# Substitutions in a nanobody against a thioesterase domain-containing protein

The target was a thioesterase domain-containing protein: MSNIIIDYLKNEINKPITKSVSPSSLWLKGTLLEVEEGYCAISYKIRKEMSNPLGTIQGGVMAALIDDTMGLAFYTLYQQQMFTTTNLNVNYLFGAKVDEIVVVKAKVVRIGKKIANIECKVYNEKNDIITTSTSNLVVTSVKVAATLPDEKASVLNG

The starting nanobody, numbered sequentially along its chain, was: QVQLVESGGGLVQPGGSLRLSCAASRSLSSFNFVGWYRQAPGKERESVASHLRGLPPSYADSVKGRFTISRDNAKNTVYLQMNSLKPEDTAVYYCTTFSFSERRQSWGQGTQVTVSS

Here is the predicted structure of the unmutated complex.
């Protein structure tokens, strides 16, 4: 069985993430760097509106980058059912300043019938790890196909 | 299972245009993914253009700006409009669909596109 999500995403490598099934991704303005089954890497430039009073990325915004990247890594496994996040645990090891580029790398560690586990590390421009994180997702009764809107095709393509 | 039949291929001069069609034997609205792939002699099959439900079309860098994928759900047909064709676009073009609920990918038989001066 081919992984059509990987095929789609490979054409988007090194391009801004301006379109997503998750609207919050549009605000984050990441660039897709790498994608494989259960894995992705996204870069983000730290913007002034993401910062705390010390001029480094606010912890809640860092968590948003992590959650978004974990979501994409999980999406590459194209589950039939929706999973929802039950926790996100972040270890903040070092800050990132406004205008710095960080790379967020998420990997699905395990996917079972009911529970999935994902880990994520964030790297600064020196390739030092500045956060480590884990998350659990739990399966819901909602099917993926039921949650995505159909894109209406143009009838003028005749 | 769905049957896919491509048409619209042929011989065209560089700079020309072709429109490929892919007729599906059942409703396209039941598929999460539709796409066009191509395979040139001696090369691996590559993704050219695709549409994943809920997202806009995605294109290989080599065809961006020249090719457009679209579909007409009323006619159960997927299209690939190919403009400004180059000799490098010469290949057999395949239509494919995928359903998350059935976890099944289907392929057409292919249509030849030849671009030569």
């Amino acid at each position: 069985m081919s992984n059509i999500i990987i095929d789609y995403l490979k054409n988007e490598i090194n391009k801004p993430i301006t379109k997503s099934v998750s609207p919050s991704s549009l605000w984050l303005k990441g660039t897709l760097l790498e994608v494989e089954e259960g894995y992705c890497a996204i870069s983000y430039k730290i913007r002034k509106e993401m910062s705390n009073p010390l001029g480094t990325i606010q912890g809640g915004v860092m968590a948003a980058l992590i959650d978004d990247t974990m979501g994409l890594a999980f999406y590459t496994l194209y589950q039939q059912q929706m999973f929802t996040t039950t926790n996100l645990n972040v270890n903040y090891l070092f800050g990132a300043k406004v205008d710095e580029i960080v790379v967020v790398k998420a990997k699905v560690v395990r996917i079972g019938k009911k529970i999935a586990n994902i880990e994520c590390k964030v790297y600064n421009e020196k390739n030092d790890i500045i956060t480590t994180s884990t998350s659990n997702l739990v399966v819901t009764s909602v099917k993926v196909a039921a949650t995505l809107p159909d894109e209406k095709a143009s009838v003028l393509n005749g | 299972q769905v049957q896919l039949v491509e048409s619209g291929g042929g011989l065209v001069q560089p700079g020309g245009s072709l429109r490929l069609s892919c007729a599906a034997s059942r409703s396209l609205s039941s598929f999460n993914f539709v796409g066009w792939y191509r395979q040139a002699p001696g090369k691996e099959r590559e993704s050219v253009a695709s549409h994943l439900r809920g997202l806009p079309p995605s294109y290989a860098d080599s065809v961006k700006g020249r090719f457009t994928i679209s579909r007409d759900n009323a006619k159960n047909t997927v299209y690939l409009q190919m403009n400004s064709l180059k000799p490098e676009d010469t290949a057999v073009y395949y239509c494919t669909t995928f359903s998350f609920s059935e976890r099944r990918q289907s392929w057409g038989q292919g249509t030849q596109v030849t671009v030569s001066s």

All structures and binding outcomes described here came from computation, and none was measured.

1. The first variant changed Leu52 to Gln, Pro56 to Asp and Ser58 to Ile in the binder's CDR2, and predicted binding was reduced. Leu52 had rested on the target's Ile5, Tyr8 and Tyr75, Pro56 had touched its Lys19, and Ser58 had hydrogen-bonded to its Glu12 and Tyr8 backbone. The variant could not be placed reliably. Adding polarity at a hydrophobic patch and removing a bonding hydroxyl were both plausible costs. The starting design remained the parent sequence.

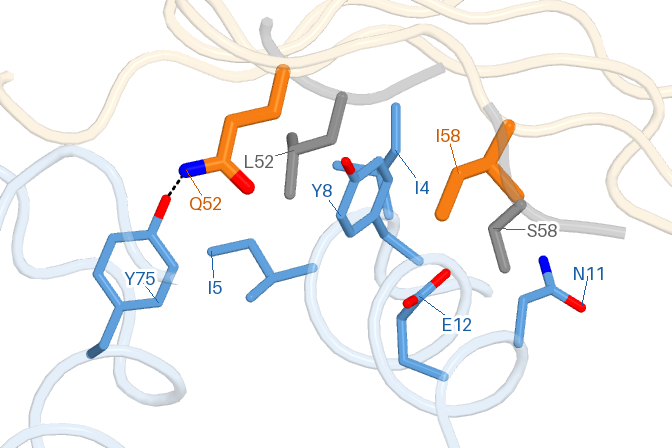
Leu52 to Gln and Ser58 to Ile (old side chains gray, new ones orange), with target residues including Ile5, Tyr8, Glu12 and Tyr75 in blue. Dashes in these pictures mark polar contacts in a single prediction; the description keeps to bonds found in a majority of the models.

2. Leu52 to Lys, paired with Pro56 to Asp, was computed to be strongly unfavorable. No dependable binding arrangement emerged, and neither substitution was kept. Although aspartate might have attracted the target's Lys19, Lys52 brought a charge to the hydrophobic patch. Burying a charge strips away its water, which may have contributed.

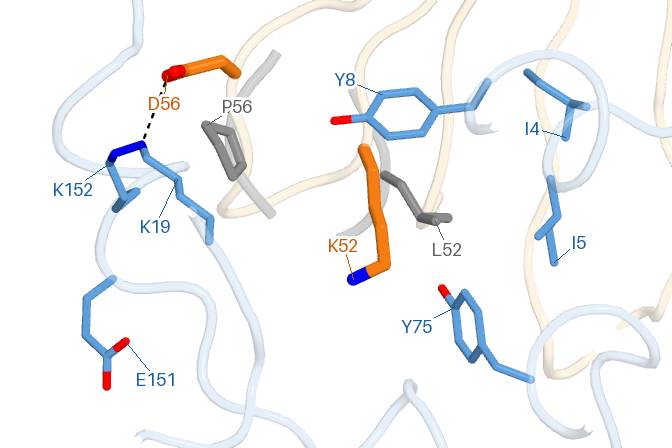
Leu52 to Lys and Pro56 to Asp near target Ile5, Tyr8, Lys19 and Tyr75.

3. Gly54 to Val in CDR2 and Phe98 to Trp in CDR3 were together predicted to be very harmful, and were dropped. Gly54 had only grazed the target's Val21 and Pro149, while Phe98 lay against its Met1, Ile4 and Tyr78. Larger side chains may have crowded these sites, but there was no trustworthy structure to confirm it.

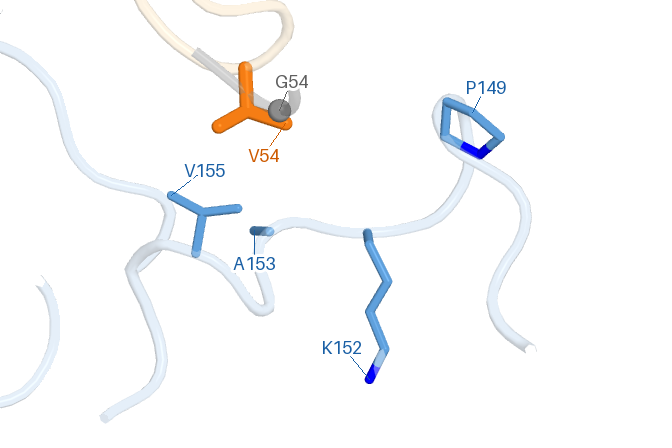
Gly54 to Val with target Pro149, Lys152, Ala153 and Val155.

4. With His51 to Phe in CDR2 and Ser101 to Leu in CDR3, predicted binding was essentially unchanged. Phe51 gave up histidine's hydrogen bond to target Glu151. Leu101 reached target Lys143 and kept the bond to target Gln80, which used the binder's backbone and so needed no serine hydroxyl. Gains and losses may have cancelled, and the parent sequence stayed.

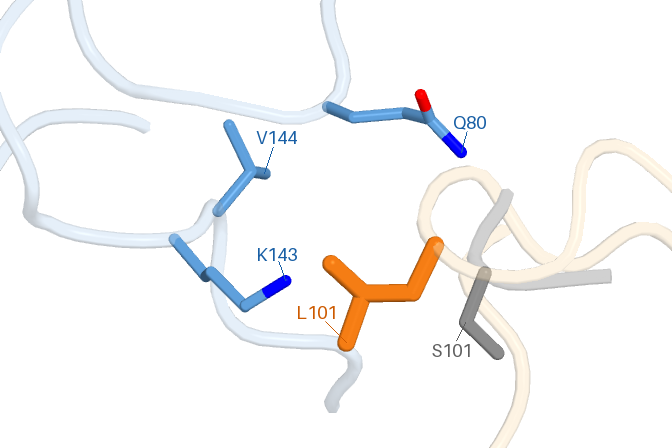
Ser101 to Leu beside target Gln80, Lys143 and Val144.

5. Changing Leu55 to Val in CDR2 and Phe100 to Asn in CDR3 greatly reduced predicted binding. Leu55 had covered the target's Tyr8, Ser20 and Val21, and Phe100 its Ile4, Ile5, Tyr78 and Val144. Valine has less reach and asparagine is small and polar, so hydrophobic contact was probably lost. The variant gave no reliable complex and was set aside.

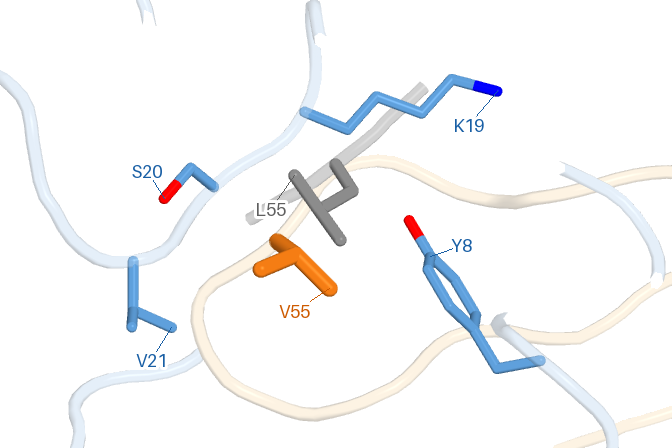
Leu55 to Val with target Tyr8, Lys19, Ser20 and Val21.

6. Phe33 to Val in CDR1, Pro56 to Gly in CDR2 and Ser101 to Ala in CDR3 were jointly predicted to be helpful. Val33 still touched target Ile4, and the backbones at 56 and 101 still bonded to target Tyr8 and Gln80. The binder shifted, bringing its Tyr37 onto target Ile4 and its Phe100 onto target Tyr75, while its Pro57 backbone bonded to target Lys19. Smaller side chains and a freer backbone may have allowed this settling. The variant became the parent sequence.

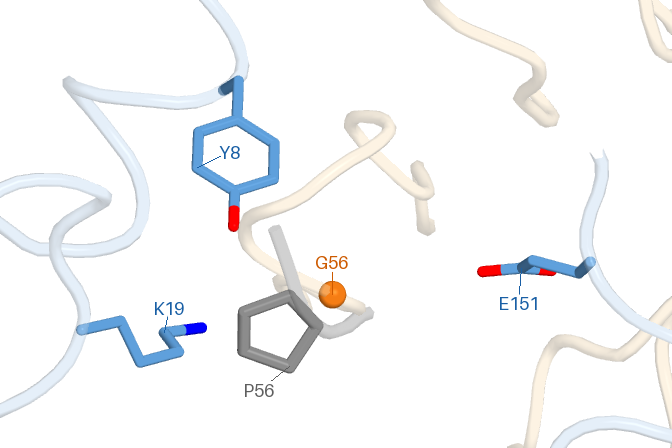
Pro56 to Gly near target Tyr8, Lys19 and Glu151.

7. The next variant combined Gly54 to Met, Gly56 to Ser and Phe98 to Tyr, and was computed to be highly unfavorable. Glycine permits backbone angles that other residues resist, so CDR2 may have been distorted. Tyr98 also added a hydroxyl where phenylalanine had met the target's Ile4 and Tyr78. With the binder's placement uncertain, neither explanation could be checked. Nothing was carried forward.

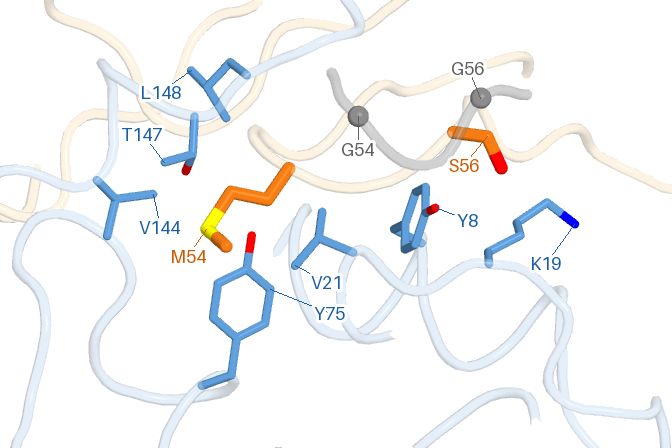
Gly54 to Met and Gly56 to Ser with target Tyr8, Lys19, Val21 and Leu148.

8. Arg53 to Ser in CDR2, together with Arg103 to Lys in CDR3, improved predicted binding. Position 53 traded a salt bridge with target Asp150 for hydrogen bonds to target Glu151 and the Ala146 backbone. The binder's Ser29 and Gly54 backbones gained bonds to target Thr147 and Glu151, suggesting that the short serine let this target loop draw closer. Lys103 stayed against target Tyr78 and Gln80, without arginine's bond to the Tyr78 backbone. Both substitutions entered the parent sequence.

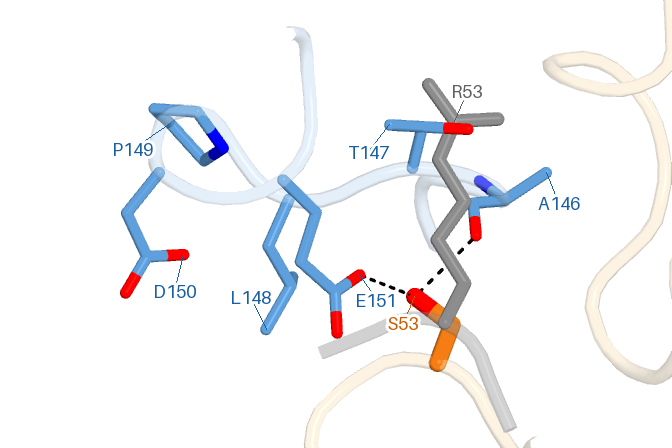
Arg53 to Ser beside the target stretch from Ala146 to Glu151.

9. In CDR1, Ser29 to Glu with Phe31 to Leu was predicted to be harmful. Glu29 touched target Thr147 but lost the backbone hydrogen bond to it, while position 31 remained marginal. The binder moved, and its Ser53 and Gly54 lost their bonds to target Glu151. New contact between binder His51 and target Leu148 and Pro149 apparently did not compensate, and the pair was discarded.

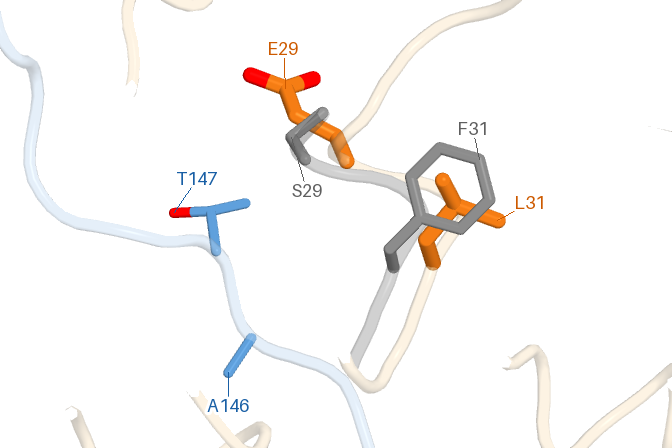
Ser29 to Glu and Phe31 to Leu with target Ala146 and Thr147.

10. After Ser29 to Glu and Asn32 to Lys in CDR1, plus Leu55 to Phe in CDR2, predicted binding was sharply reduced. Phe55 spread farther than leucine, reaching the target's Val21, Leu72 and Tyr75. However, Glu29 lost the bond to target Thr147, Lys32 met target Leu148 in place of Ala146, and binder Ser53 lost its bonds to that loop. The new CDR1 charges may have driven the accompanying shift of the binder. The parent sequence was retained.

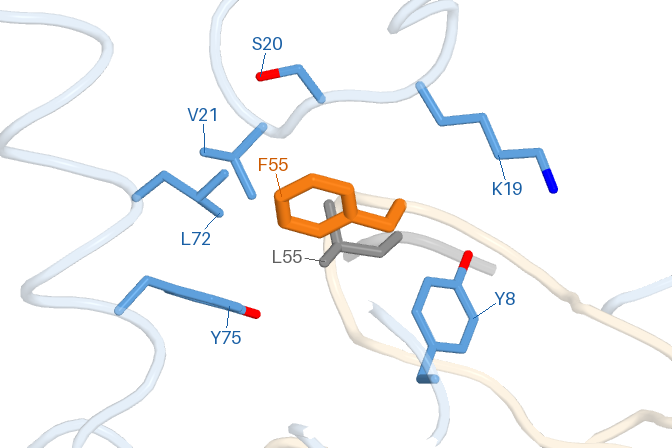
Leu55 to Phe among target Tyr8, Val21, Leu72 and Tyr75.

11. Ser30 to Asn in CDR1, Tyr59 to Asn in CDR2 and Ala101 to Val in CDR3 were computed to be very unfavorable as a set, and were not kept. Ser30 and Tyr59 had made only glancing contact, but position 101 lost its backbone bond to target Gln80. Bonds from binder Ser29 and Ser53 to target Thr147 and Glu151 also disappeared, so part of the cost seemed indirect.

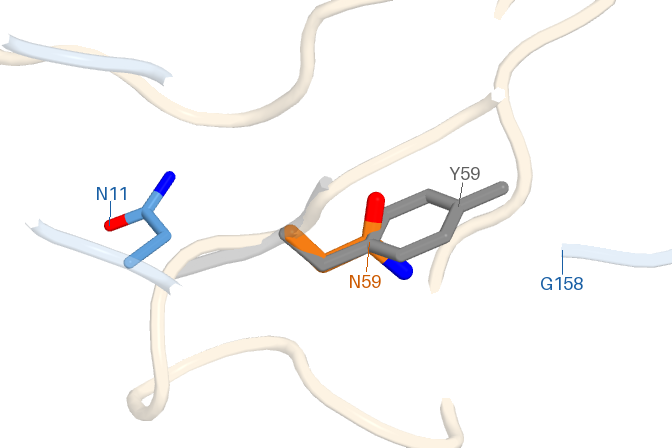
Tyr59 to Asn near target Asn11 and Gly158.

12. A variant carrying Leu52 to Ala and Ala101 to Thr was predicted to be severely harmful to binding. Ala52 still reached target Tyr8 but no longer Ile5 or Tyr75. Although Thr101 hydrogen-bonded to target Gln80, the binder shifted and lost its bonds to target Ala146 and Thr147. Alanine was probably too small to cover the hydrophobic patch, and the parent sequence stood.

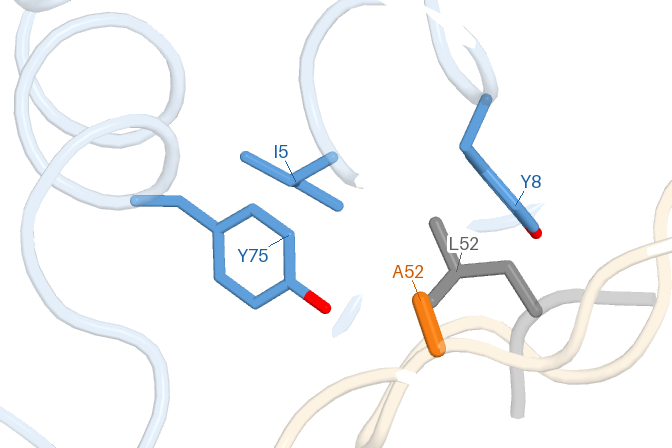
Leu52 to Ala with target Ile5, Tyr8 and Tyr75.

13. Ser50 to Gly and Tyr59 to Glu, both in CDR2, reduced predicted binding and were left behind. Neither position touched the target much before or after, so their own contacts did not explain the result. Elsewhere, binder Ser58 lost its bond to the target's Tyr8 backbone, and binder Pro57 and Ile69 parted from target Gly158. The original residues may have helped position their neighbors.

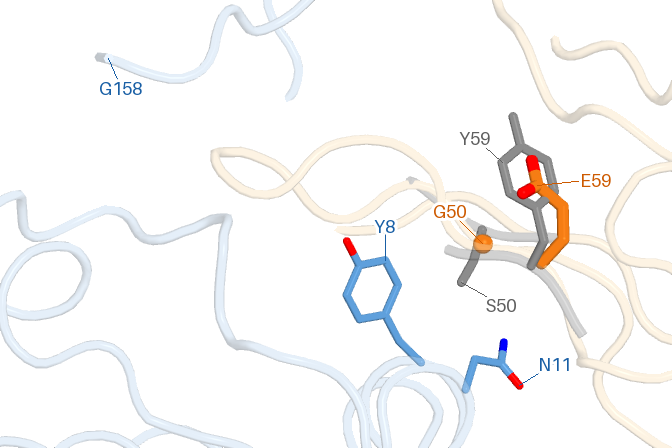
Tyr59 to Glu and Ser50 to Gly near target Tyr8, Asn11 and Gly158.

14. The adjacent CDR2 substitutions Leu52 to Phe and Ser53 to His were computed to be unfavorable. Phe52 kept the target's Tyr8 and Tyr75 but lost Ile5, so greater bulk gave no wider coverage. His53 leaned on target Glu151 without reproducing serine's hydrogen bonds. The backbones of binder Gly54 and Leu55 also lost bonds, suggesting a poorer fit along the loop. Neither substitution was adopted.

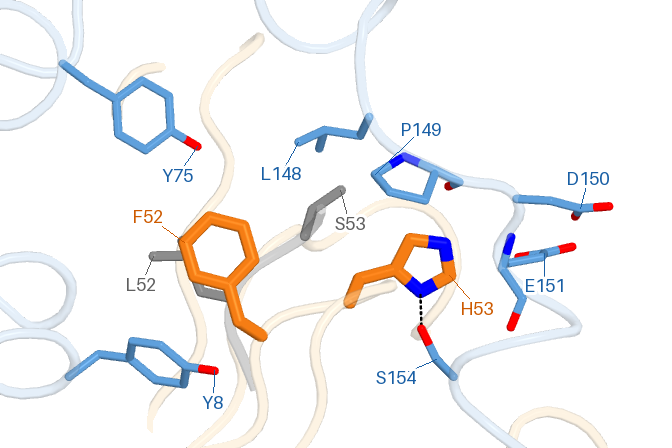
Ser53 to His and Leu52 to Phe with target Tyr8, Tyr75 and Glu151.

15. When Leu55 to Phe in CDR2 came with Glu102 to Ser in CDR3, predicted binding was improved. Phe55 preserved the contacts with target Tyr8 and Ser20 and added Val21, Leu72 and Tyr75, a largely hydrophobic surface suited to a broad ring. Binder Asn73 gained a bond to the target's Glu151 backbone. Position 102 only brushed target Gln80 either way, making Phe55 the likelier contributor, though it was never tested alone. The contrast with variant 10 cast further suspicion on its CDR1 substitutions. This variant became the parent sequence.

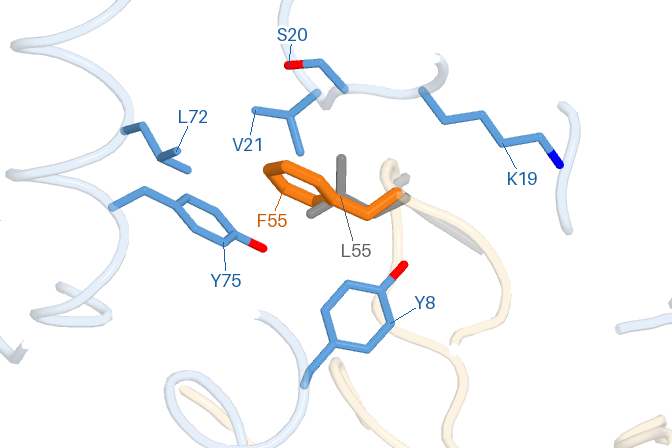
Leu55 to Phe beside target Tyr8, Ser20, Val21, Leu72 and Tyr75.

16. Ser29 to Asn in CDR1 and Ala101 to Val in CDR3 were together predicted to be harmful. The backbone bonds to target Thr147 and Gln80 survived, and Asn29 also rested against Thr147. The contacts therefore offered no explanation, and the parent sequence was kept.

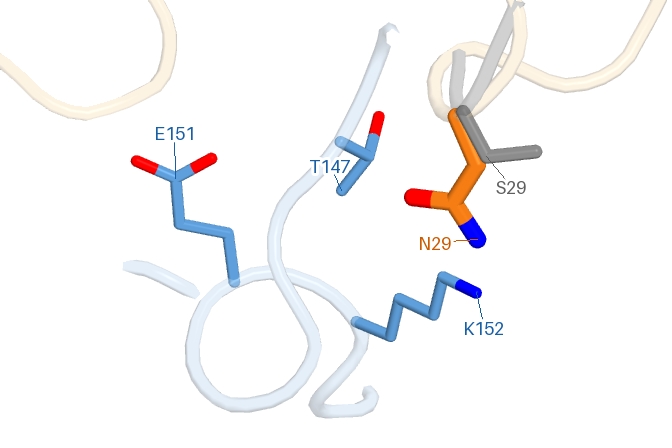
Ser29 to Asn with target Thr147, Glu151 and Lys152.

17. Leu52 to Gly, Ser58 to Asn and Tyr59 to Thr, all in CDR2, greatly reduced predicted binding. Asn58 kept serine's contacts and added a bond to target Asn11, while position 59 stayed peripheral. Gly52 had no side chain to press on target Tyr8 and Tyr75, and binder Ser53 and Gly54 lost their bonds to target Glu151. As in variant 12, removing leucine seemed the likeliest cause. The variant was rejected.

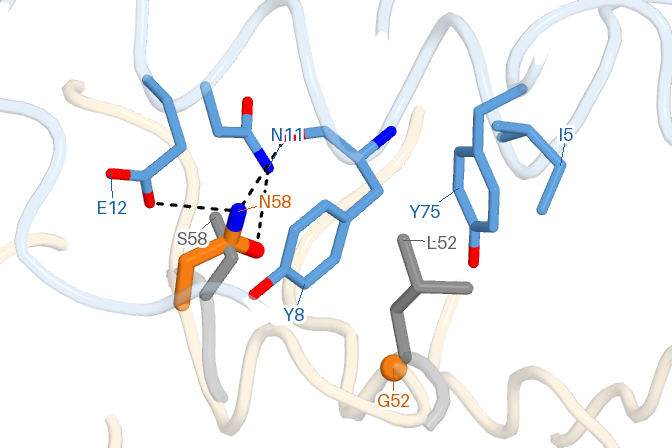
Ser58 to Asn and Leu52 to Gly near target Tyr8, Asn11, Glu12 and Tyr75.

The best design was variant 15, with predicted binding greatly improved over the start. It carried Phe33 to Val, Arg53 to Ser, Leu55 to Phe, Pro56 to Gly, Ser101 to Ala, Glu102 to Ser and Arg103 to Lys.

Its sequence was: QVQLVESGGGLVQPGGSLRLSCAASRSLSSFNVVGWYRQAPGKERESVASHLSGFGPSYADSVKGRFTISRDNAKNTVYLQMNSLKPEDTAVYYCTTFSFASKRQSWGQGTQVTVSS

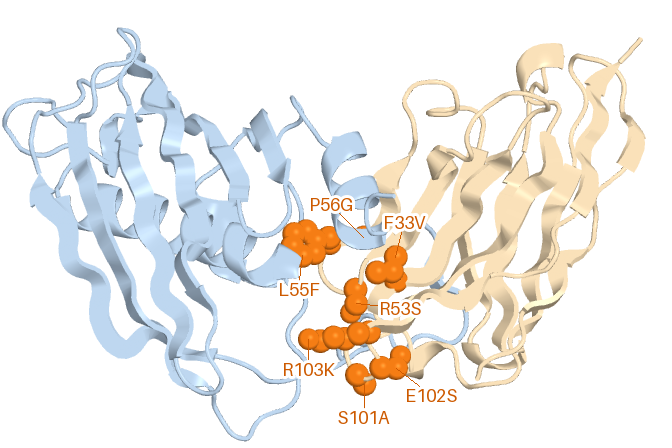
The final complex, with the target pale blue, the binder pale orange and side chains that differ from the start as orange spheres.

The predictions favored hydrophobic coverage of the target's helices around Ile4, Ile5, Tyr8, Leu72 and Tyr75, together with nearby Tyr78. The binder supplied it through leucine at 52 and phenylalanines at 55, 98 and 100. Around this core, small binder residues made hydrogen bonds: Ser29, Ser53 and Gly54 to the target's Ala146 to Glu151 loop, Gly56 and Ser58 to its Tyr8, and Ala101 to its Gln80. The binder's framework also took part, with Tyr37, Ser47 and Asp61 meeting target Asp7, Asn11 and Lys15, and Ile69, Arg71 and Asn73 pairing backbones with the target's C-terminal segment.

Because substitutions always came in groups, preferences at single positions remained inferences. On that footing, the predictions favored keeping Leu52, a short hydrogen-bonding side chain at 53, glycines at 54 and 56, and an aromatic ring at 55. They weighed against making 52 polar, smaller or aromatic, adding charge at 29 or 32, placing valine or threonine at 101, and replacing Tyr59, Phe98 or Phe100.